# Designing a nanobody against a PIN domain-containing protein

The target is a bacterial PIN domain-containing protein: MNHTPYPVVLDACVLYPSFLRDLLIRLGLTGLYQPKWSAIIENEWQRHLLANRTDLTEDQIQRTAMLMNKAVPDAMVTGFEPLIDSIDLPDVDDRHVAAAAVRSNAEIIVTFNLKDFLAPALDAFGIEALHPDDFG

The starting nanobody, numbered sequentially along its chain: QVQLQESGGGLVQPGGSLRLSCAASGDVSSLVIEGWYRQSPGKQRELVATISSSGITYHVYSVKGRFTISRENAKNAWYLQMNSLKPEDTGVYYCHAFSGRMRESWGQGTQVTVSS

Backbone model:
């Protein structure tokens, strides 16, 4: 058996669907990989849930984030913000995800938006974007 | 934008069966099927069942063993087989899916009424 957990940054779009969020966290808890996210990633999926789900309250959404961070206490990446402007991606709003991956030494970003992460700068860091169906 | 259409609801006697269908159309290239919800009279909409892209299913306790979710990826469709129906299963059933840009789609709902 091989137990070599490695850091993987989870983009907001894969944390937004509750069933996928739960699956990805459960896989990380088994030791298959180390889930990583940031305050910016959290704010993004929380903001979209609050805007889209009138059946959910802000308190429920904040509690979900609190429970995620309690379950995976090493997931939160900090200190990446100075790197954001140096990451040359097609969409500037995705640079924070790549910066968090660089900061945490992650080689994989799990996202639905693969085209947004096709850039020579990411290849230089050895970072690859994967769809959640291909990651699992 | 993804449009979802439910079908298969109706009036049925206790112990009967119904099969709900959901078909997705429009921009289905980033469709992420979730499953089915229901809304009983006077209550909030609640989850009934989910199915993942690999076919892993989840059913809430109140329907486990009686309802079965399934999907047909080639048709962008998913189904809820409802057996041994009870009056407490009465409600409007909605199918639900996500797109890859944190967007969601709901069907218009199909009425299920279990009554003698």

Every structure and binding outcome here is computed, and nothing has been measured.

## CDR3 and its neighbours

Under Met102→Leu, the binder's predicted affinity falls sharply. In CDR3, Met102 lies against the target's Ala12, Cys13, Tyr16, Glu44, Trp45 and His48, and its backbone hydrogen-bonds to Asn52. Leucine yields no reliable model of the complex. Both side chains are hydrophobic, so this pocket probably needs methionine's slender, flexible shape.

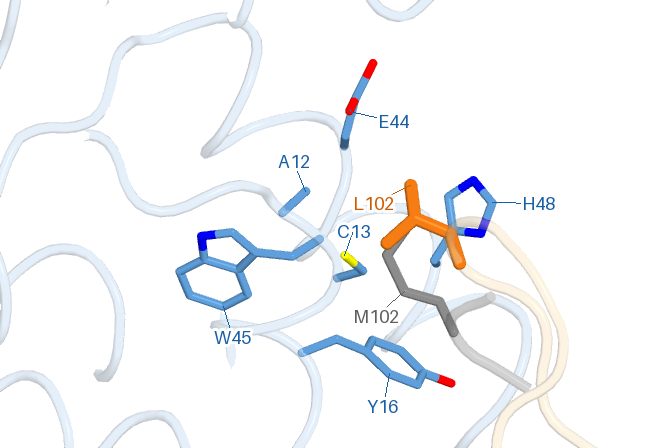
Met102→Leu among target Tyr16, Trp45 and His48, with the old side chain gray, the new one orange and target residues blue. Only one of the repeated predictions is pictured each time, with dashes for its possible hydrogen bonds; some don't hold up in repeat predictions, and the text doesn't count them.

Between the current lead, still the starting design, and Val32→Trp/Phe98→Ala/Gly100→Arg/Arg101→Asp, the lead is predicted to bind far better. The variant cannot be placed with confidence. It enlarges a CDR1 residue resting on target Phe19 and Phe112, removes a ring covering Tyr16, Pro17 and Phe19, adds bulk near Cys13, and reverses the charge that pairs with Asp116. Any of these could contribute.

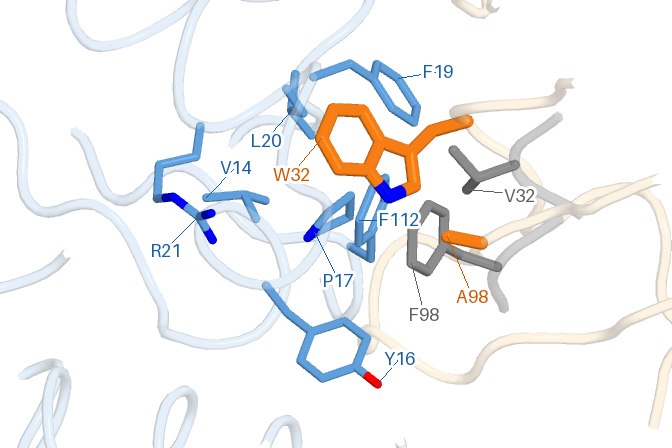
Val32→Trp and Phe98→Ala laid onto the earlier pose, near target Tyr16, Phe19 and Phe112.

The Ile33→Met/Ser53→Gln/Gly100→Tyr/Met102→Thr variant may well bind far less tightly than the current lead, and has no dependable pose. Ile33 and Gly100 only graze the target, while Ser53 hydrogen-bonds to its Asp133. Replacing the pocket-filling methionine with a short, polar threonine is a plausible cause, though it is not tested alone.

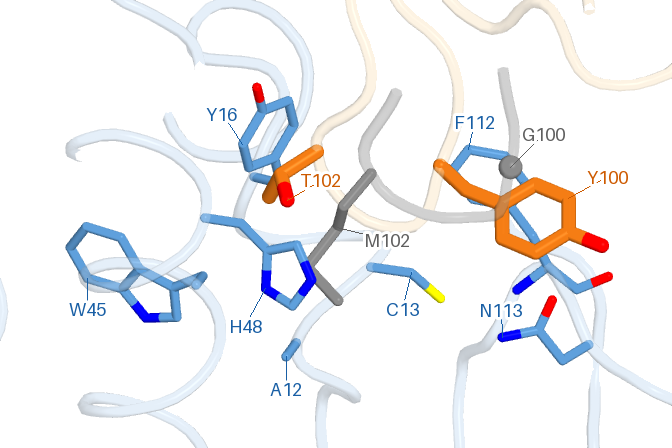
Met102→Thr and Gly100→Tyr laid onto the earlier pose, near target Trp45, His48 and Asn113.

With Phe98→Tyr, predicted affinity rises, and this variant becomes the current lead. Both rings sit against the target's Tyr16, Pro17 and Phe19, so the contacts do not explain what the added hydroxyl contributes.

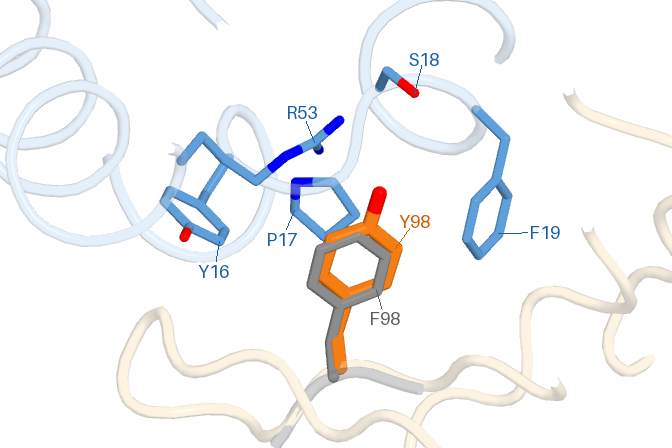
Phe98→Tyr beside target Tyr16, Pro17 and Phe19.

Set against Glu34→Lys/Ser53→Thr/Ile56→Val/Tyr98→Gly, the current lead is by far the better predicted binder. No convincing complex emerges for the variant. Glycine removes the whole ring at position 98, lysine reverses a charge beside target Phe19, and threonine alters the hydrogen-bond partner of Asp133. Ile56 has no steady contact to lose. The effects cannot be separated.

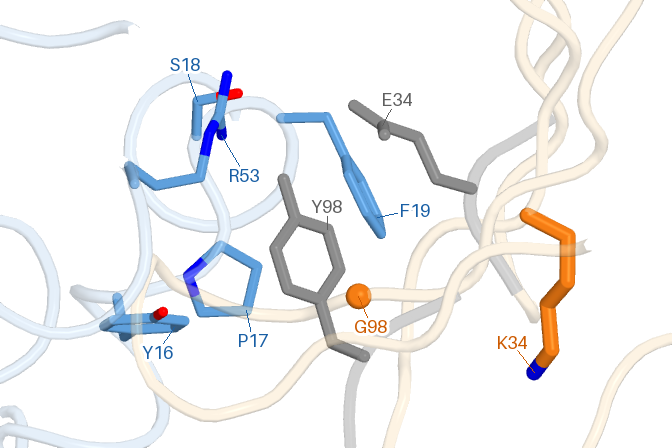
Tyr98→Gly and Glu34→Lys laid onto the earlier pose, near target Tyr16, Pro17 and Phe19.

## The polar edges

Taken alone, Ser54→Arg may well bind about as tightly as the current lead, which stays. In CDR2, Ser54 makes no lasting contact, whereas arginine reaches the backbone of target Asp133. An exposed hydrogen bond competes with water, which may be why it adds so little.

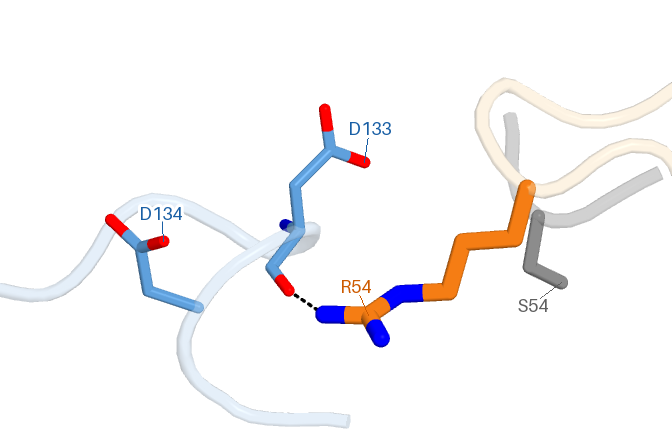
Ser54→Arg near target Asp133 and Asp134.

Under Glu104→Ile, computed affinity drops steeply, and the pose becomes uncertain. This CDR3 glutamate leans on the target's Tyr16 and Arg53, forming a hydrogen bond with the first and a salt bridge with the second. Isoleucine can make neither bond, which suggests that this edge needs a polar partner.

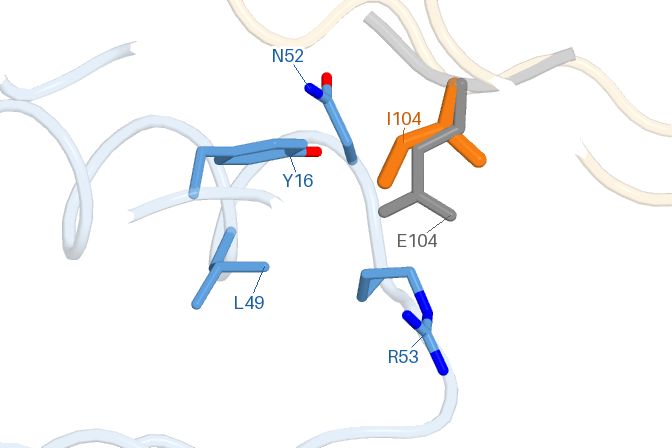
Glu104→Ile laid onto the earlier pose, near target Tyr16 and Arg53.

## Around the target's Phe19, Phe112 and Asp133

Of the current lead and Ile33→Leu, the variant is predicted to bind far better, and it becomes the lead. In CDR1, isoleucine only brushes target Phe19, whereas leucine nestles against Pro17, Phe19 and Phe112. Branching farther from the backbone seems to suit this hydrophobic patch.

The whole binder also shifts. Its framework Leu47 and CDR2 Thr50 now meet Phe19, while Glu34 and Tyr98 leave it, and Ser52 takes over from Ser53 in bonding to Asp133. Later edits start from this new pose.

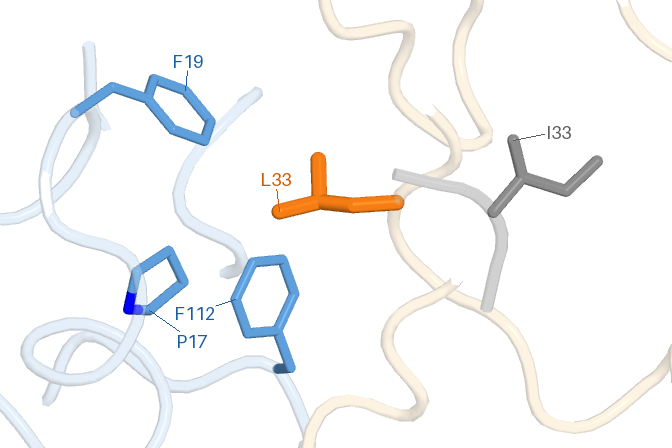
Ile33→Leu beside target Pro17, Phe19 and Phe112, with the old binder laid onto the new pose.

On its own, Ser52→His is expected to bind much less tightly than the current lead. Histidine keeps the hydrogen bond to target Asp133 and adds packing there, and binder Arg45 reaches target Asp55. However, Leu33 loses Phe19 and Phe112, and Leu47 loses Phe19. The larger side chain may be prying the hydrophobic surfaces apart.

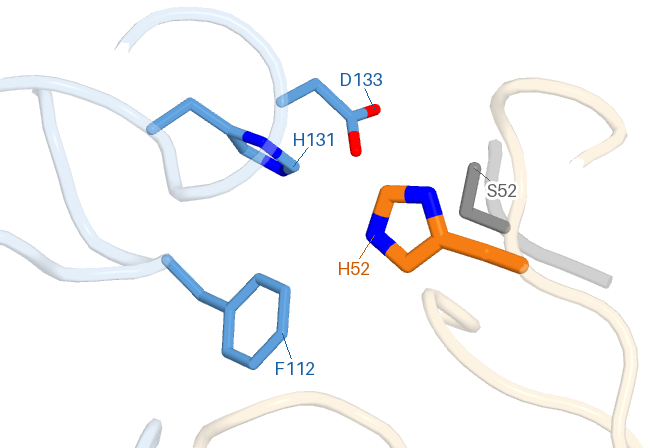
Ser52→His near target Phe112, His131 and Asp133.

With Val32→Thr, predicted affinity moves far downward. Both residues touch target Phe112, but threonine offers a hydroxyl in place of a methyl, probably a poorer match for the ring. The binder's Tyr98 also loses Phe112 and the hydrogen bond it makes in this pose to the Cys13 backbone. New contacts from Ser54 to Asp133 and from Met102 to Cys13 apparently do not compensate.

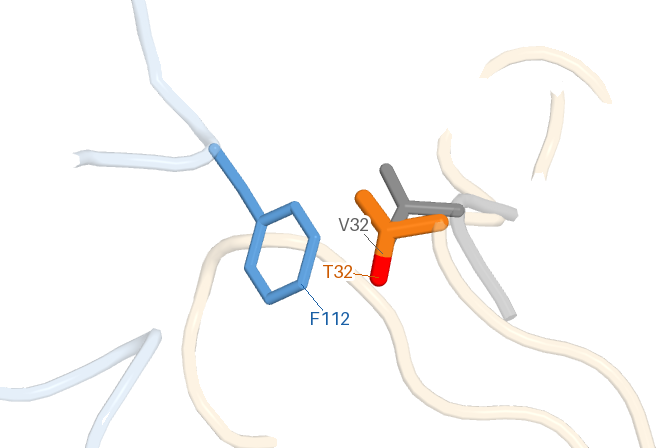
Val32→Thr beside target Phe112.

## CDR3 and the surrounding contacts

Between the current lead and Ser53→Gly/Ser54→Trp/Gly100→Trp/Met102→Lys, the prediction strongly favors the lead. The variant finds no trustworthy pose. Ser53 only skims target His131, but the tryptophans replace small residues that now hydrogen-bond to Asp133 and Asn113, and lysine brings a charge to the methionine pocket. Crowding and charge burial are both possible causes.

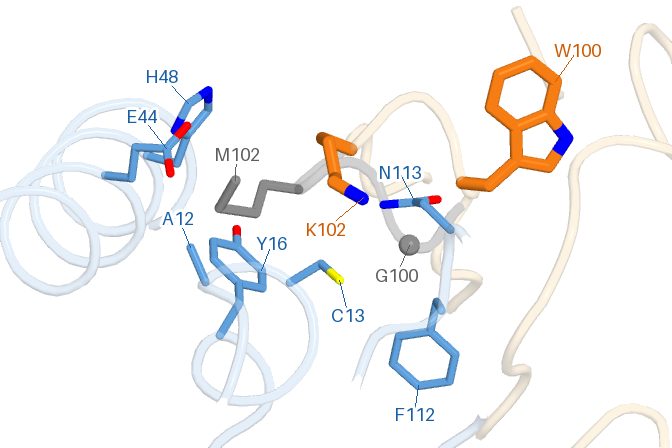
Met102→Lys and Gly100→Trp laid onto the earlier pose, near target Tyr16, His48 and Asn113.

The Tyr98→Trp variant may well bind far more weakly than the current lead. Tryptophan retains the target's Tyr16 and Pro17 but loses Phe112 and the bond to Cys13. Binder Leu33 also comes away from Phe112, although Ser54 and Met102 gain some packing. The double ring is probably too bulky to let its neighbours settle.

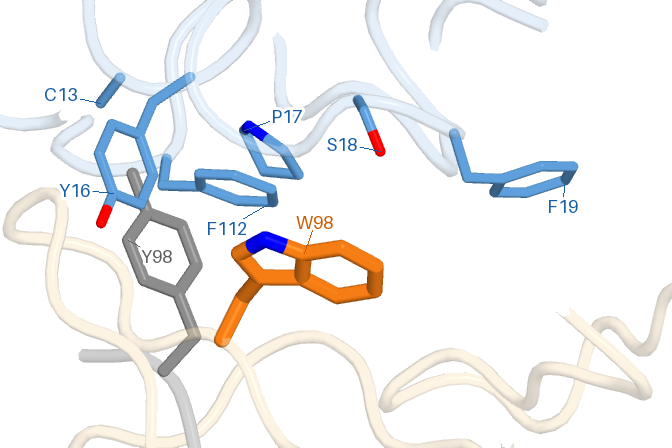
Tyr98→Trp among target Cys13, Tyr16, Pro17 and Phe112.

Under Met102→Val, modelled affinity declines greatly. Valine touches the target's Cys13, Tyr16 and His48, but Ala12, Trp45 and the backbone bond to Asn52 are lost. As with leucine, hydrophobicity alone seems insufficient, and the pocket appears to want a long, unbranched, neutral chain.

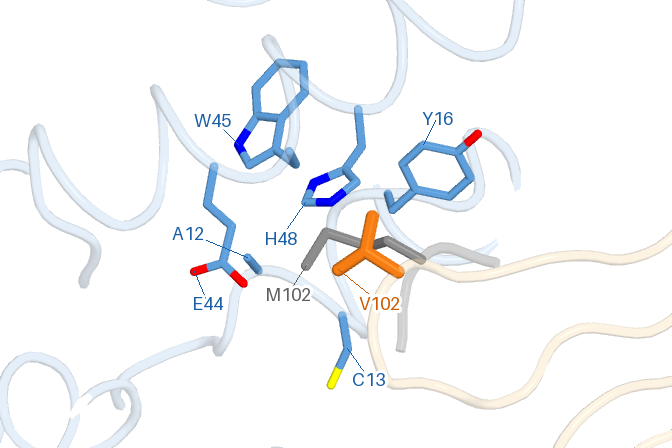
Met102→Val among target Ala12, Tyr16, Trp45 and His48.

Compared with Leu33→Glu/Ser53→Tyr/Ile56→Val/Glu104→Asp, the current lead is predicted to bind much better. Aspartate preserves the contacts with target Tyr16 and tyrosine gains His131, while valine gives up Asp133. Glu33 scarcely reaches Pro17 and Phe19, and Leu47 loses Phe19. A charge on the hydrophobic patch is a likely cause, though not an isolated one.

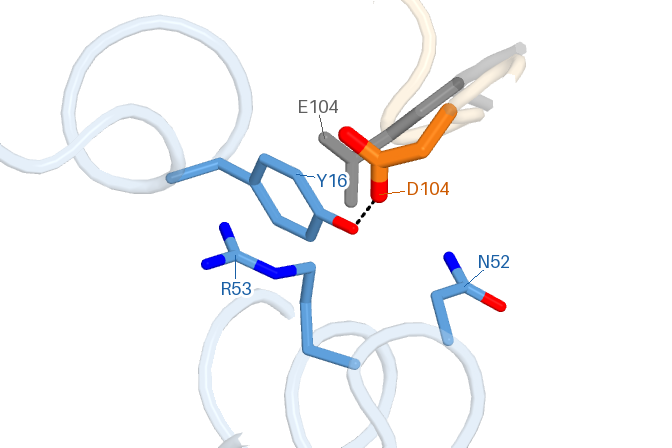
Glu104→Asp near target Tyr16, Asn52 and Arg53.

The Thr50→Leu/Tyr98→Gln/Gly100→Leu/Glu104→Asp variant is expected to bind far less tightly than the current lead. Leu50 keeps target Phe19 and Asp104 keeps Tyr16. Gln98 holds only Tyr16 and Pro17, and Leu100 loses glycine's backbone bond to Asn113. Met102 gains Cys13, but Arg101 leaves Asn113 and Leu33 again loses both phenylalanines. No single edit can be blamed.

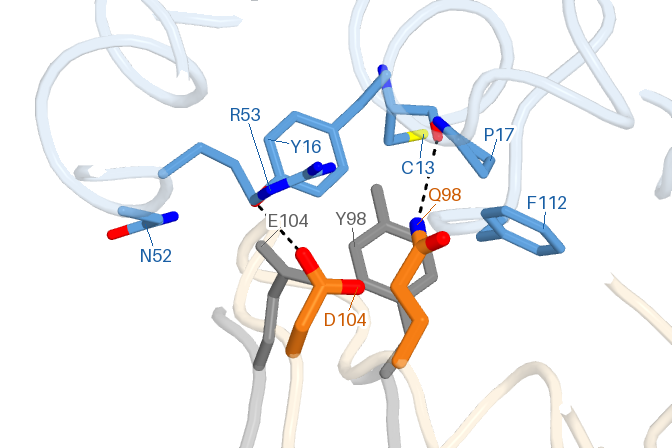
Tyr98→Gln and Glu104→Asp near target Tyr16, Pro17 and Arg53.

## CDR2 and the other loops

With Gly55→Asp, predicted affinity hardly moves, and the current lead stays. Neither residue at this CDR2 position keeps any contact with the target, so the new charge probably faces solvent.

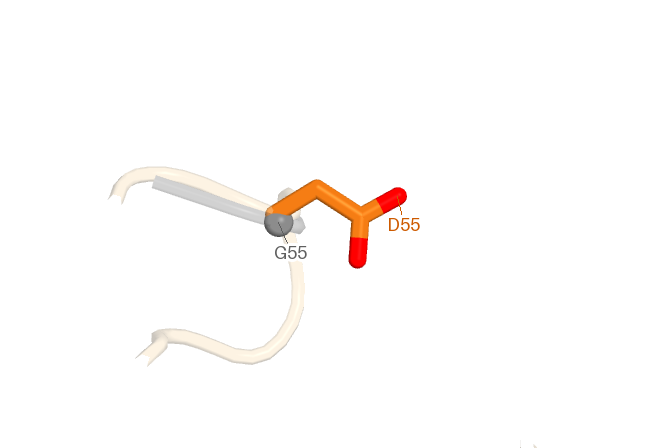
Gly55→Asp, with no target residue close enough to be drawn.

Of the current lead and Leu31→Phe/Ser54→Arg/Ile56→Val/Tyr98→Leu, the variant is the better predicted binder and takes the lead. Arg54 trades serine's hydrogen bond for packing on the target's His131 and Asp133 and a salt bridge to Asp134. Val56 still rests on Asp133, and position 31 remains clear of the target. Leu98 keeps Tyr16 and Pro17 but gives up Phe112 and the Cys13 bond, so neither is essential at this position. Met102 gains Cys13, while Arg101 leaves Asn113.

The salt bridge is an appealing explanation, but Ser54→Arg alone makes little difference in the earlier pose, and the credit belongs to the edits together.

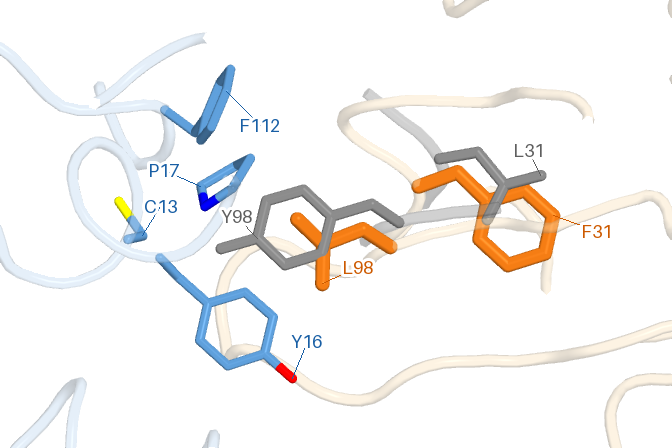
Tyr98→Leu and Leu31→Phe, with target Cys13, Tyr16, Pro17 and Phe112.

## What the target asks of a binder

The best design carries Leu31→Phe/Ile33→Leu/Ser54→Arg/Ile56→Val/Phe98→Leu. It has a confidently modelled interface and is predicted to bind far better than the start.

Its sequence: QVQLQESGGGLVQPGGSLRLSCAASGDVSSFVLEGWYRQSPGKQRELVATISSRGVTYHVYSVKGRFTISRENAKNAWYLQMNSLKPEDTGVYYCHALSGRMRESWGQGTQVTVSS

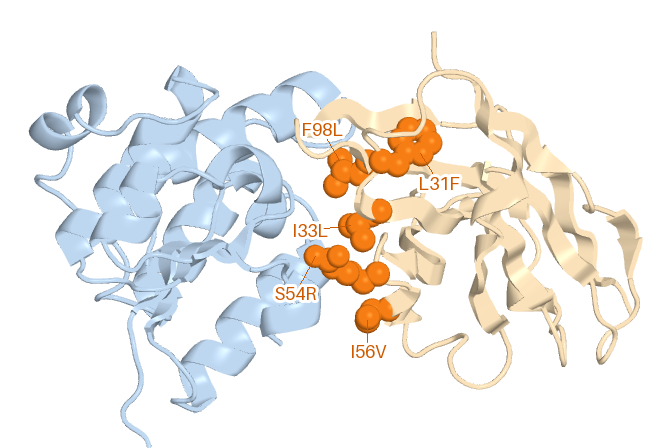
The final complex, with the target pale blue, the binder pale orange and side chains that differ from the start as orange spheres.

The predictions favor two hydrophobic anchors. Binder Met102 fills the pocket around the target's Tyr16, Trp45 and His48, where no replacement tried does as well. Leu33 covers the target's Pro17, Phe19 and Phe112, supported by a nonpolar Val32 on Phe112 and by Leu47, Thr50 and Tyr58 on Phe19. Binder position 98 accommodates tyrosine or, alongside other edits, leucine against Tyr16 and Pro17.

At the edges, the models favor binder Glu104 bonding to target Tyr16 and a small Ser52 bonding to Asp133, and they accept Arg54 beside Asp134. Gly100, whose backbone bonds to target Asn113, seems best left small, although it is only ever edited in combination.

The predictions argue against branched side chains at binder position 102, extra bulk at 52, tryptophan at 98, a polar group at 32 and loss of polarity at 104. Above all, they favor keeping both anchors seated, since contacts gained elsewhere do not make up for loosening either one.